How does a binder grip a surface where greasy side chains sit beside negative charges? This largely helical site on an HMG box domain-containing protein from Stentor coeruleus mixes leucines and isoleucines, which favor burial, with glutamates, which need water or a polar partner.

Target sequence: MKAPKKPLSAFMIFSIEKRQDVAQEHPEFRANDILKTIALMWKNMSDDEKHVYNQLQKEGRQAYEQEIAVYNQKNMNANIRATNNQRGNDDDSDDYDAC

Starting nanobody (VHH): EVQLVESGGGLVQAGDSLRLSCTASGRTGLIKNMAWFRQAPGKEREFVSVINASSGSTDYADSVRGRFSISADSAKNTVYLQMNSLKPEDTAVYYCAVIWIIRPSMGNDPDGYDHWGQGTQVTVSS

Here is the predicted structure of the unmutated complex.
Amino acid sequence: MKAPKKPLSAFMIFSIEKRQDVAQEHPEFRANDILKTIALMWKNMSDDEKHVYNQLQKEGRQAYEQEIAVYNQKNMNANIRATNNQRGNDDDSDDYDAC
Amino acid sequence: EVQLVESGGGLVQAGDSLRLSCTASGRTGLIKNMAWFRQAPGKEREFVSVINASSGSTDYADSVRGRFSISADSAKNTVYLQMNSLKPEDTAVYYCAVIWIIRPSMGNDPDGYDHWGQGTQVTVSS
Repeated sequence: MKAPKKPLSAFMIFSIEKRQDVAQEHPEFRANDILKTIALMWKNMSDDEKHVYNQLQKEGRQAYEQEIAVYNQKNMNANIRATNNQRGNDDDSDDYDAC
Repeated sequence: EVQLVESGGGLVQAGDSLRLSCTASGRTGLIKNMAWFRQAPGKEREFVSVINASSGSTDYADSVRGRFSISADSAKNTVYLQMNSLKPEDTAVYYCAVIWIIRPSMGNDPDGYDHWGQGTQVTVSS
């Protein structure tokens, strides 16, 4: 199974959302010009304007923390099963793995 | 917010084909994946297919692999589910769903999906 991807920063979320709009408004822009424009927009935004992106970052981090915990538990169980195939022992797992 | 509208459902015979559409509107710039789920009477909602909006990478439930095909038209914010060789077992309400870019995985678990359409009925008679 694949490891969950690391969470996005608030700026990265803003950048993803705005990239298409900036590109459409400025067909002549190269990628670097688009990036510079987005960075300037972000820099000039107030804390209130950034709030929705900070909340999205928080939600994404919370989701990541839940999924990485499950991912790590499954990898630990796979390693324990391979080791315990000879012994039937599972003493280094967390409470969910106690069975 | 994002609104999802499914269309293309109907009554068909076993062996027939049907094409479903799902169009997203509103705040679509943060969509990571668009997926199809289905729910037959008396059963839990199950994963059918998913497409990553950025890469075009796809996945399918084993029960539909080789028969169903998911595709996207990013200019229209629309995904399609081409359903071939339909069986009575495919009878269900089909739901379109999206995951936001902030979610870490594609997931086959409906609990991980952020927004859902109203569903479109597909009925396959024998």

Every structure and binding outcome here is computed, not measured. Each trial modifies the best design so far, called the reference. Numbering runs sequentially along each chain, and residues belong to the binder unless labelled as the target's.

## Trial 1: Asp109

Q: Asp109, in the CDR3 loop, has no steady contact with the target. Is there any binding penalty from Asp109→Asn?

A: None is predicted, and no bonus either, so the reference stays. Asparagine also finds no partner, suggesting that this charge matters little.

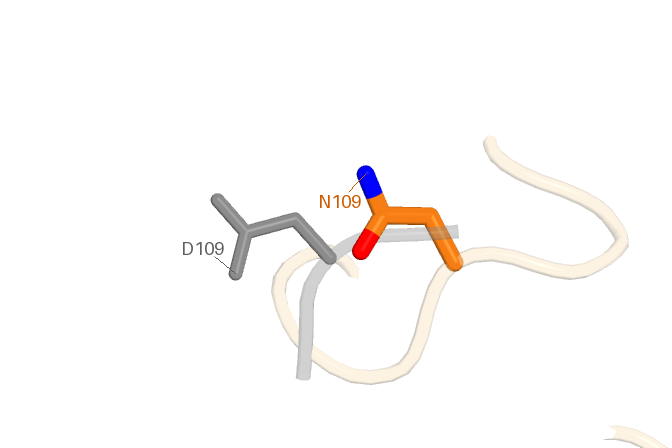
Asp109→Asn, with the old side chain gray and the new one orange; target residues, blue in close-ups, are too distant to appear here. Dashes in these pictures mark polar contacts in a single prediction; the description keeps to bonds found in a majority of the models.

## Trial 2: Pro104 and Ser105

Q: In CDR3, Pro104 rests against target Ala63 and Glu67, and Ser105 hydrogen-bonds to that glutamate. What does Pro104→Ile + Ser105→Tyr do to the strength of the complex?

A: It weakens the modelled complex and leaves the pose uncertain. Losing either proline's rigidity or serine's short hydrogen-bond donor could be responsible.

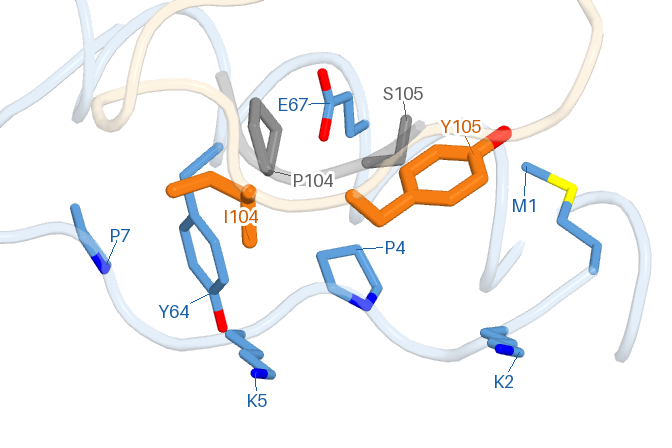
Pro104→Ile + Ser105→Tyr near target Pro4, Lys5, Tyr64 and Glu67.

## Trial 3: Gly29

Q: Gly29, in CDR1, only grazes target Ile16 and Glu17. If I order Gly29→Tyr, should I expect better or worse binding?

A: Far worse, by prediction, with no dependable pose. An aromatic ring probably needs more room than this spot offers.

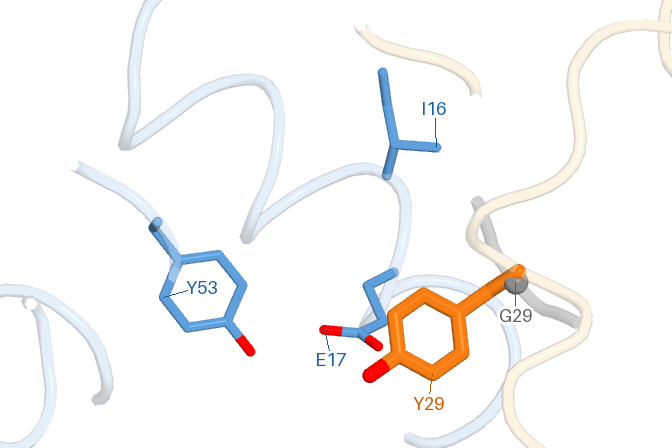
Gly29→Tyr laid onto the reference pose, beside target Ile16, Glu17 and Tyr53.

## Trial 4: Leu30 and Pro104

Q: Leu30 in CDR1 lies against target Ile13 and Glu17, while Pro104 meets target Ala63 and Glu67. Does Leu30→Ile + Pro104→Trp carry a penalty?

A: Yes, predicted binding falls, and the binder cannot be placed reliably. Both positions stay hydrophobic, so shape may be the trouble at either.

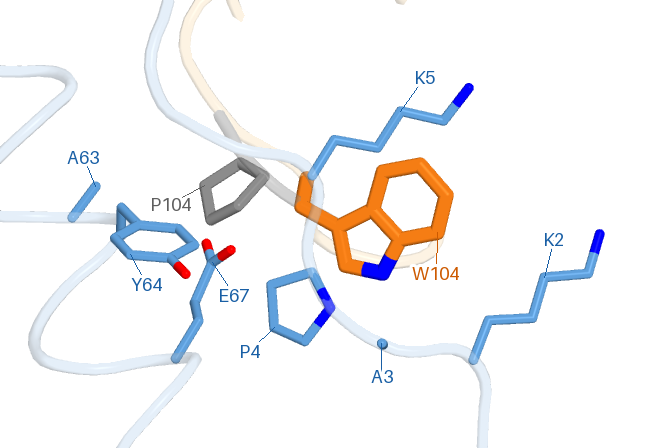
Pro104→Trp near target Pro4, Ala63, Tyr64 and Glu67.

## Trial 5: CDR1 and Ile102

Q: Arg27 forms a salt bridge with target Glu17 and a hydrogen bond with target Tyr53. Gly29 and Leu30 sit by the same glutamate, and CDR3's Ile102 touches target Ile13, Leu56 and Gly60. How does Arg27→Phe + Gly29→Lys + Leu30→Ser + Ile102→Asn affect the complex?

A: It is predicted to weaken, and no clear pose emerges. A charge pair and two greasy side chains disappear together, so the blame cannot be assigned.

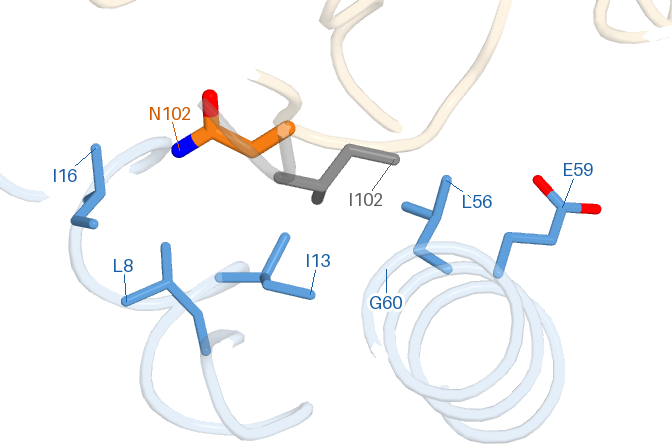
Ile102→Asn among target Ile13, Leu56 and Gly60.

## Trial 6: Leu30

Q: Leu30 touches both target Ile13 and the acidic target Glu17. Would Leu30→Lys bind better or worse than the reference?

A: Far worse in the prediction, with its placement unresolved. Lysine could in principle pair with the glutamate, but hydrophobic cover for the isoleucine appears to matter more.

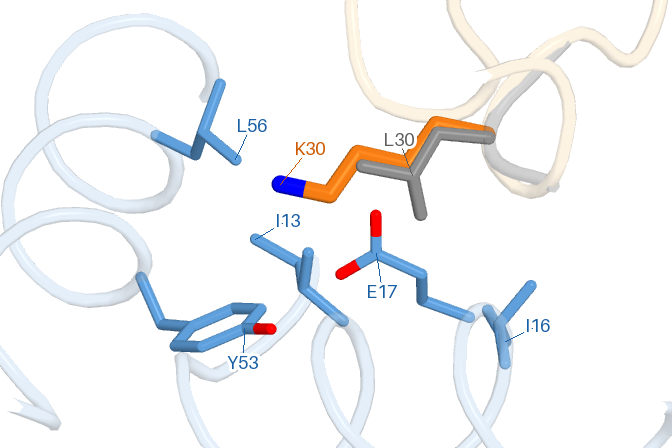
Lys replacing Leu30, overlaid on the reference pose near target Ile13, Ile16 and Glu17.

## Trial 7: Pro104

Q: Pro104 sets its compact ring against target Ala63 and Glu67. Any penalty from Pro104→Phe alone?

A: Yes, computed binding drops, and the pose is doubtful. Phenylalanine is bulkier and cannot restrain the backbone as proline does, which may unsettle the loop.

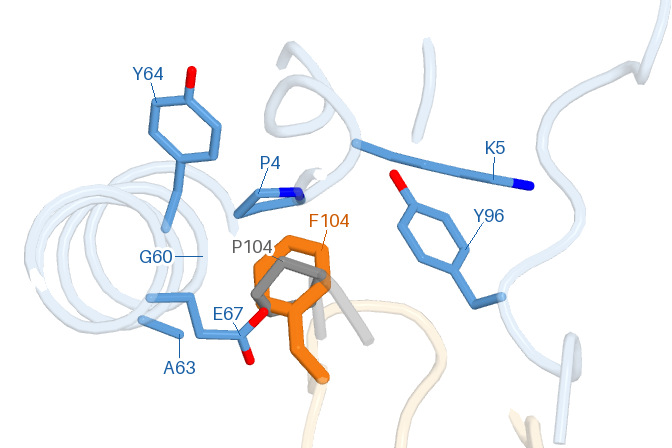
Pro104→Phe near target Pro4, Ala63, Tyr64 and Glu67.

## Trial 8: Along CDR3

Q: Ile101 touches target Leu8, Ile102 meets target Ile13, Leu56 and Gly60, and Met106 and Gly112 have no steady partners. What does Ile101→Val + Ile102→Val + Met106→Asn + Gly112→Ser do to binding strength?

A: Nothing notable is predicted, and the reference stays. Val101 touches target Leu8 and Ile16, Val102 keeps target Ile13 and Leu56 but loses Gly60, and the others remain unengaged. Valine's similar branching probably preserves most of the fit.

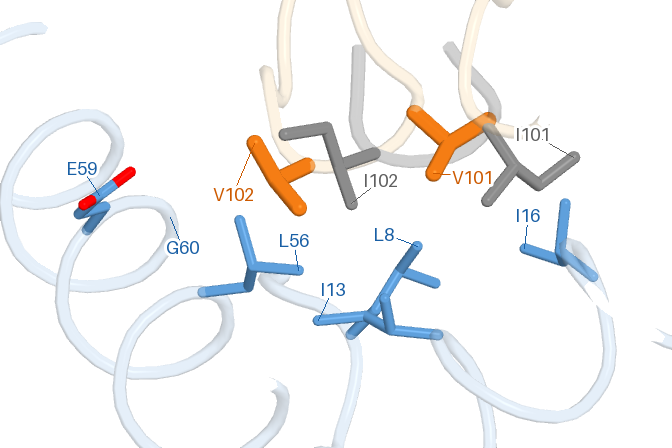
Ile101→Val + Ile102→Val beside target Leu8, Ile13, Ile16 and Leu56.

## Trial 9: Asn33

Q: Asn33, in CDR1, makes no lasting target contact. Is Asn33→Ala worth ordering over the reference?

A: Yes, predicted binding improves greatly, and this becomes the reference. Alanine makes no lasting contact either, so contacts at this position do not explain the gain. A smaller side chain might help the loops settle.

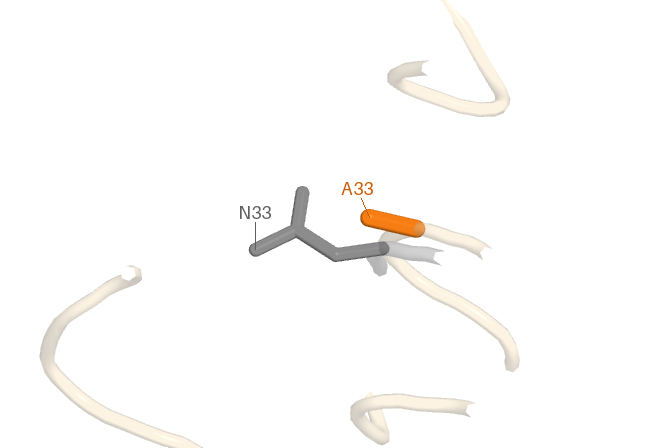
Asn33→Ala, with no target residue close enough to draw.

## Trial 10: Gly29 and CDR3

Q: Gly29 brushes target Ile16 and Glu17, and Gly112 has no partner. In this reference, Trp100 touches target Leu56, and Ile101 meets target Leu8 and Ile16. Any penalty from Gly29→Ala + Trp100→Leu + Ile101→Val + Gly112→Ser?

A: None; it brings a predicted bonus, and all four substitutions carry forward. The pose shifts, with Ala29 resting on target Glu17 and Leu30 now reaching target Ile16. Val101 keeps its partners, while Leu100 and Ser112 have none. A closer CDR1 fit may help, but no single substitution can take the credit.

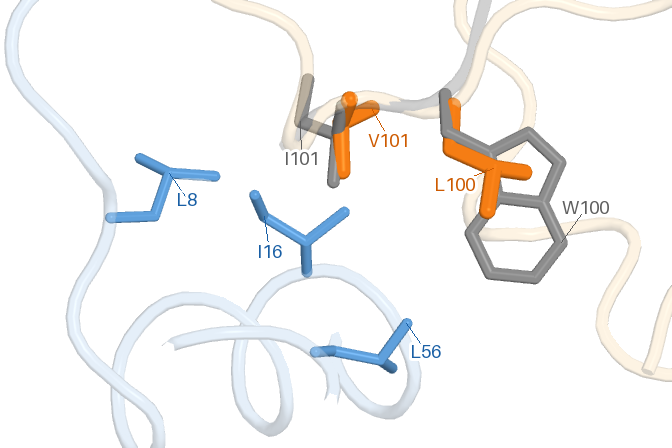
Trp100→Leu + Ile101→Val near target Leu8, Ile16 and Leu56.

## Trial 11: Ile102

Q: Ile102 now nestles among target Ile13, Leu56, Glu59 and Gly60. What does Ile102→Leu do to the complex?

A: It weakens it sharply in the model. The pose shifts, and leucine loses target Ile13 while keeping the rest. Isoleucine branches next to the backbone, as does the valine tolerated in trial 8, so that shape may be what fits.

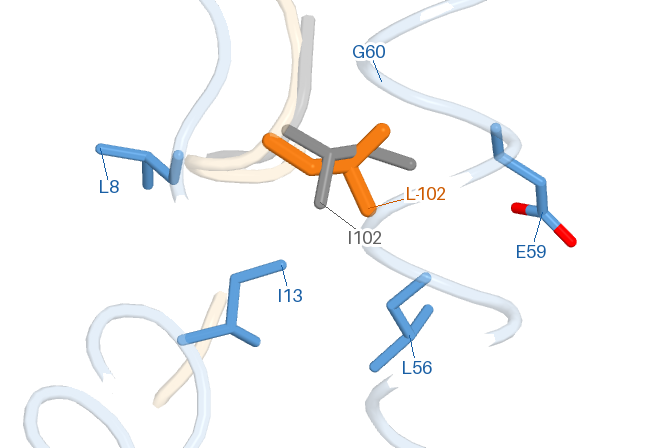
Ile102→Leu among target Ile13, Leu56, Glu59 and Gly60.

## Trial 12: Arg103

Q: Arg103, in CDR3, just skims target Ala63. Should I expect Arg103→Tyr to bind better or worse?

A: Worse; predicted binding drops. Tyrosine hydrogen-bonds to target Glu59 and leans on target Ala63, but the binder moves. Ile102 loses target Gly60, and Pro104 loses a backbone hydrogen bond to target Lys5. The new contacts seem to cost more than they return.

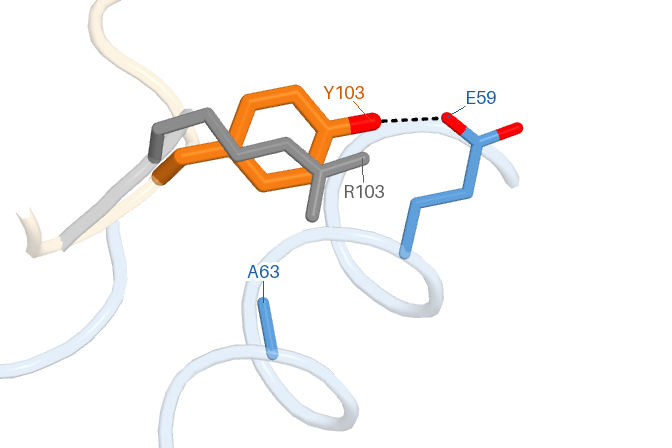
Arg103→Tyr beside target Glu59 and Ala63.

## Trial 13: Arg27

Q: Arg27 pairs with target Glu17, hydrogen-bonds to target Tyr53 and now lies against target Val52. Is there a price for Arg27→Lys?

A: Yes, a large predicted one, with no trustworthy pose. Charge alone appears insufficient: arginine's longer reach and flat guanidinium group may let it serve several partners at once.

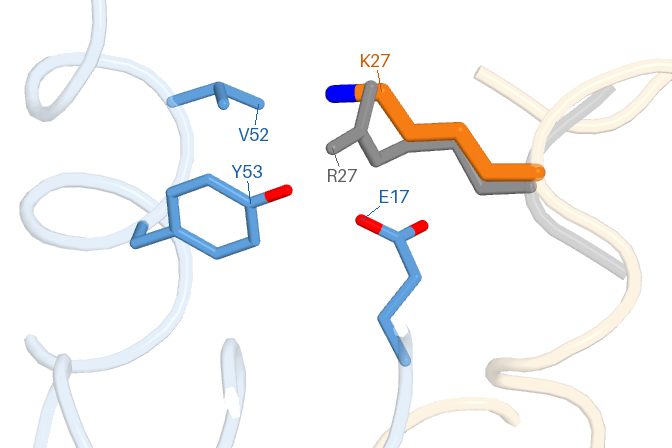
Arg27→Lys laid onto the reference pose, with target Glu17, Val52 and Tyr53.

## Trial 14: CDR1 and CDR3

Q: Arg27 and Leu30 meet the target around its Glu17. Pro104 touches target Pro4, Lys5, Ala63, Tyr64 and Glu67, and Ser105 bonds to target Glu67. How does Arg27→Tyr + Leu30→Trp + Pro104→Tyr + Ser105→Arg change the strength of the complex?

A: The computed complex is much weaker, and its arrangement is unclear. The lost salt bridge and crowding by larger side chains are both plausible causes.

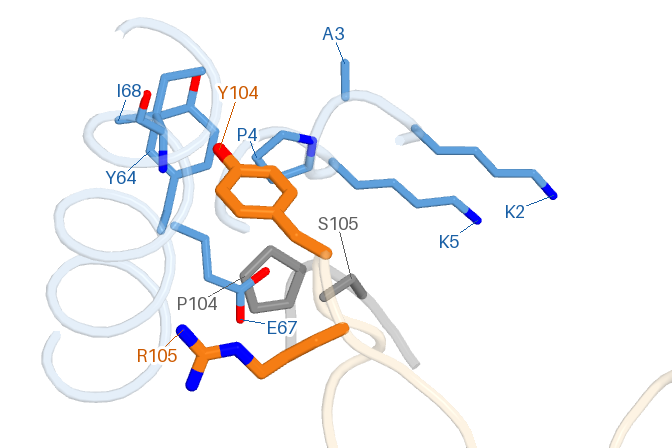
Pro104→Tyr + Ser105→Arg overlaid on the reference pose, near target Pro4, Lys5, Tyr64 and Glu67.

## Trial 15: Leu30 revisited

Q: Leu30 covers target Ile13, Ile16 and Glu17. Would Leu30→Arg be a better or worse order than the reference?

A: Far worse; predicted binding plunges, and no pose is convincing. As with lysine, a charged group probably suits the target's isoleucines poorly.

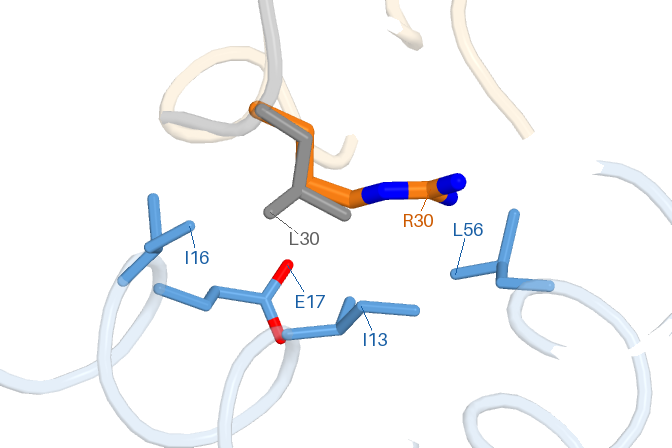
Leu30→Arg laid onto the reference pose, beside target Ile13, Ile16 and Glu17.

## Trial 16: Ser55 and Asp111

Q: Neither Ser55 in CDR2 nor Asp111 in CDR3 steadily touches the target. Any penalty from Ser55→Gly + Asp111→Glu?

A: Yes, a heavy one is predicted, and the pose becomes uncertain. The contacts offer no explanation, though either substitution might alter a loop's shape.

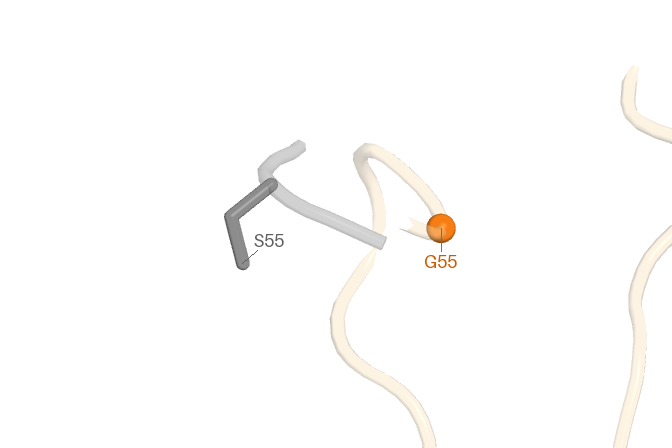
Ser55→Gly overlaid on the reference pose, with no target residue near enough to show.

## Trial 17: Ile99 and Gly107

Q: Ile99 and Gly107, both in CDR3, lack steady target contacts. What does Ile99→Leu + Gly107→Ser do to the complex?

A: It strengthens the modelled complex, and both substitutions join the reference. Neither new residue engages the target, but the pose shifts and brings Asp114 near target Glu59. Like charges should repel, so the gain presumably arises elsewhere, perhaps in loop shape.

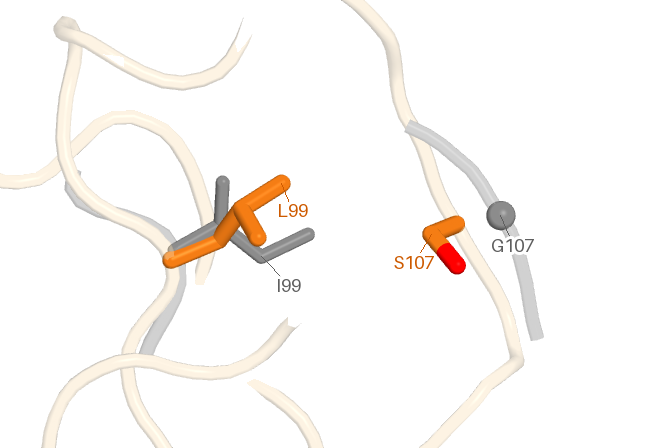
Ile99→Leu + Gly107→Ser, with no target residue in drawing range.

## Trial 18: Neighboring pairs

Q: Ala29 and Leu30 touch target Glu17, with Leu30 also covering target Ile13 and Ile16. Pro104 and Ser105 hold the patch around target Glu67. Would Ala29→Lys + Leu30→Val + Pro104→Ile + Ser105→Lys bind better or worse?

A: Far worse, the prediction says, with no reliable placement. Any attraction between the lysines and the target's glutamates seems unable to offset a disturbed fit.

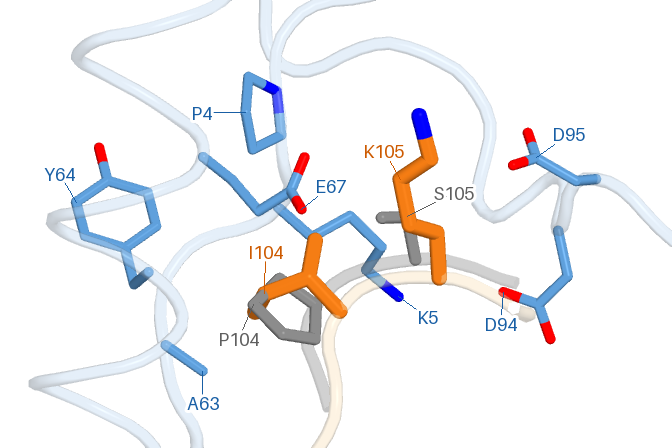
Pro104→Ile + Ser105→Lys near target Pro4, Ala63, Tyr64 and Glu67.

## What this target wants

The best design comes from trial 17 and is predicted to bind far better than the start. It carries Gly29→Ala + Asn33→Ala + Ile99→Leu + Trp100→Leu + Ile101→Val + Gly107→Ser + Gly112→Ser.

Final sequence: EVQLVESGGGLVQAGDSLRLSCTASGRTALIKAMAWFRQAPGKEREFVSVINASSGSTDYADSVRGRFSISADSAKNTVYLQMNSLKPEDTAVYYCAVLLVIRPSMSNDPDSYDHWGQGTQVTVSS

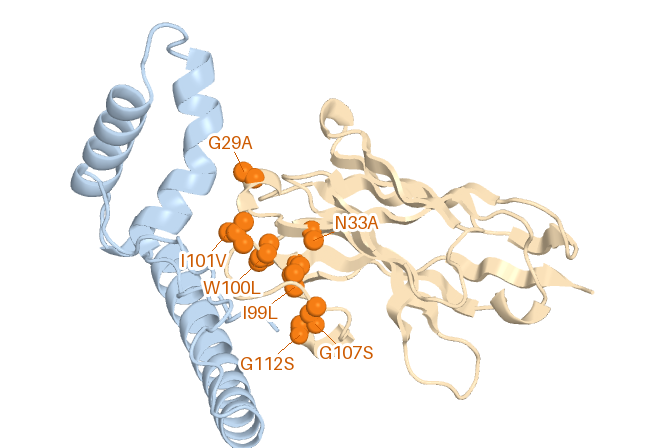
The final complex, with the target pale blue, the binder pale orange and side chains that differ from the start as orange spheres.

In CDR1, the predictions favor arginine at 27 for target Glu17 and Tyr53, a small residue at 29, and leucine at 30 over target Ile13 and Ile16. They also favor alanine at 33, the only substitution that helps when tried alone, apparently by an indirect route.

In CDR3, they favor valine or isoleucine at 101 against target Leu8, and the same branching at 102 to span target Ile13 and Leu56. Arg103 ends up in a salt bridge with target Glu59. Pro104 fits between the target's N-terminal stretch and its helix around Tyr64, while Ser105, never changed alone, offers a hydroxyl to target Glu67.

The predictions argue against aromatic bulk at 29, 103 and 104, and against positive charge at 30, even with a target glutamate next door. Mild-looking swaps also deserve caution: lysine at 27 and leucine at 102 preserve charge or greasiness, but this site appears to want a particular shape as well.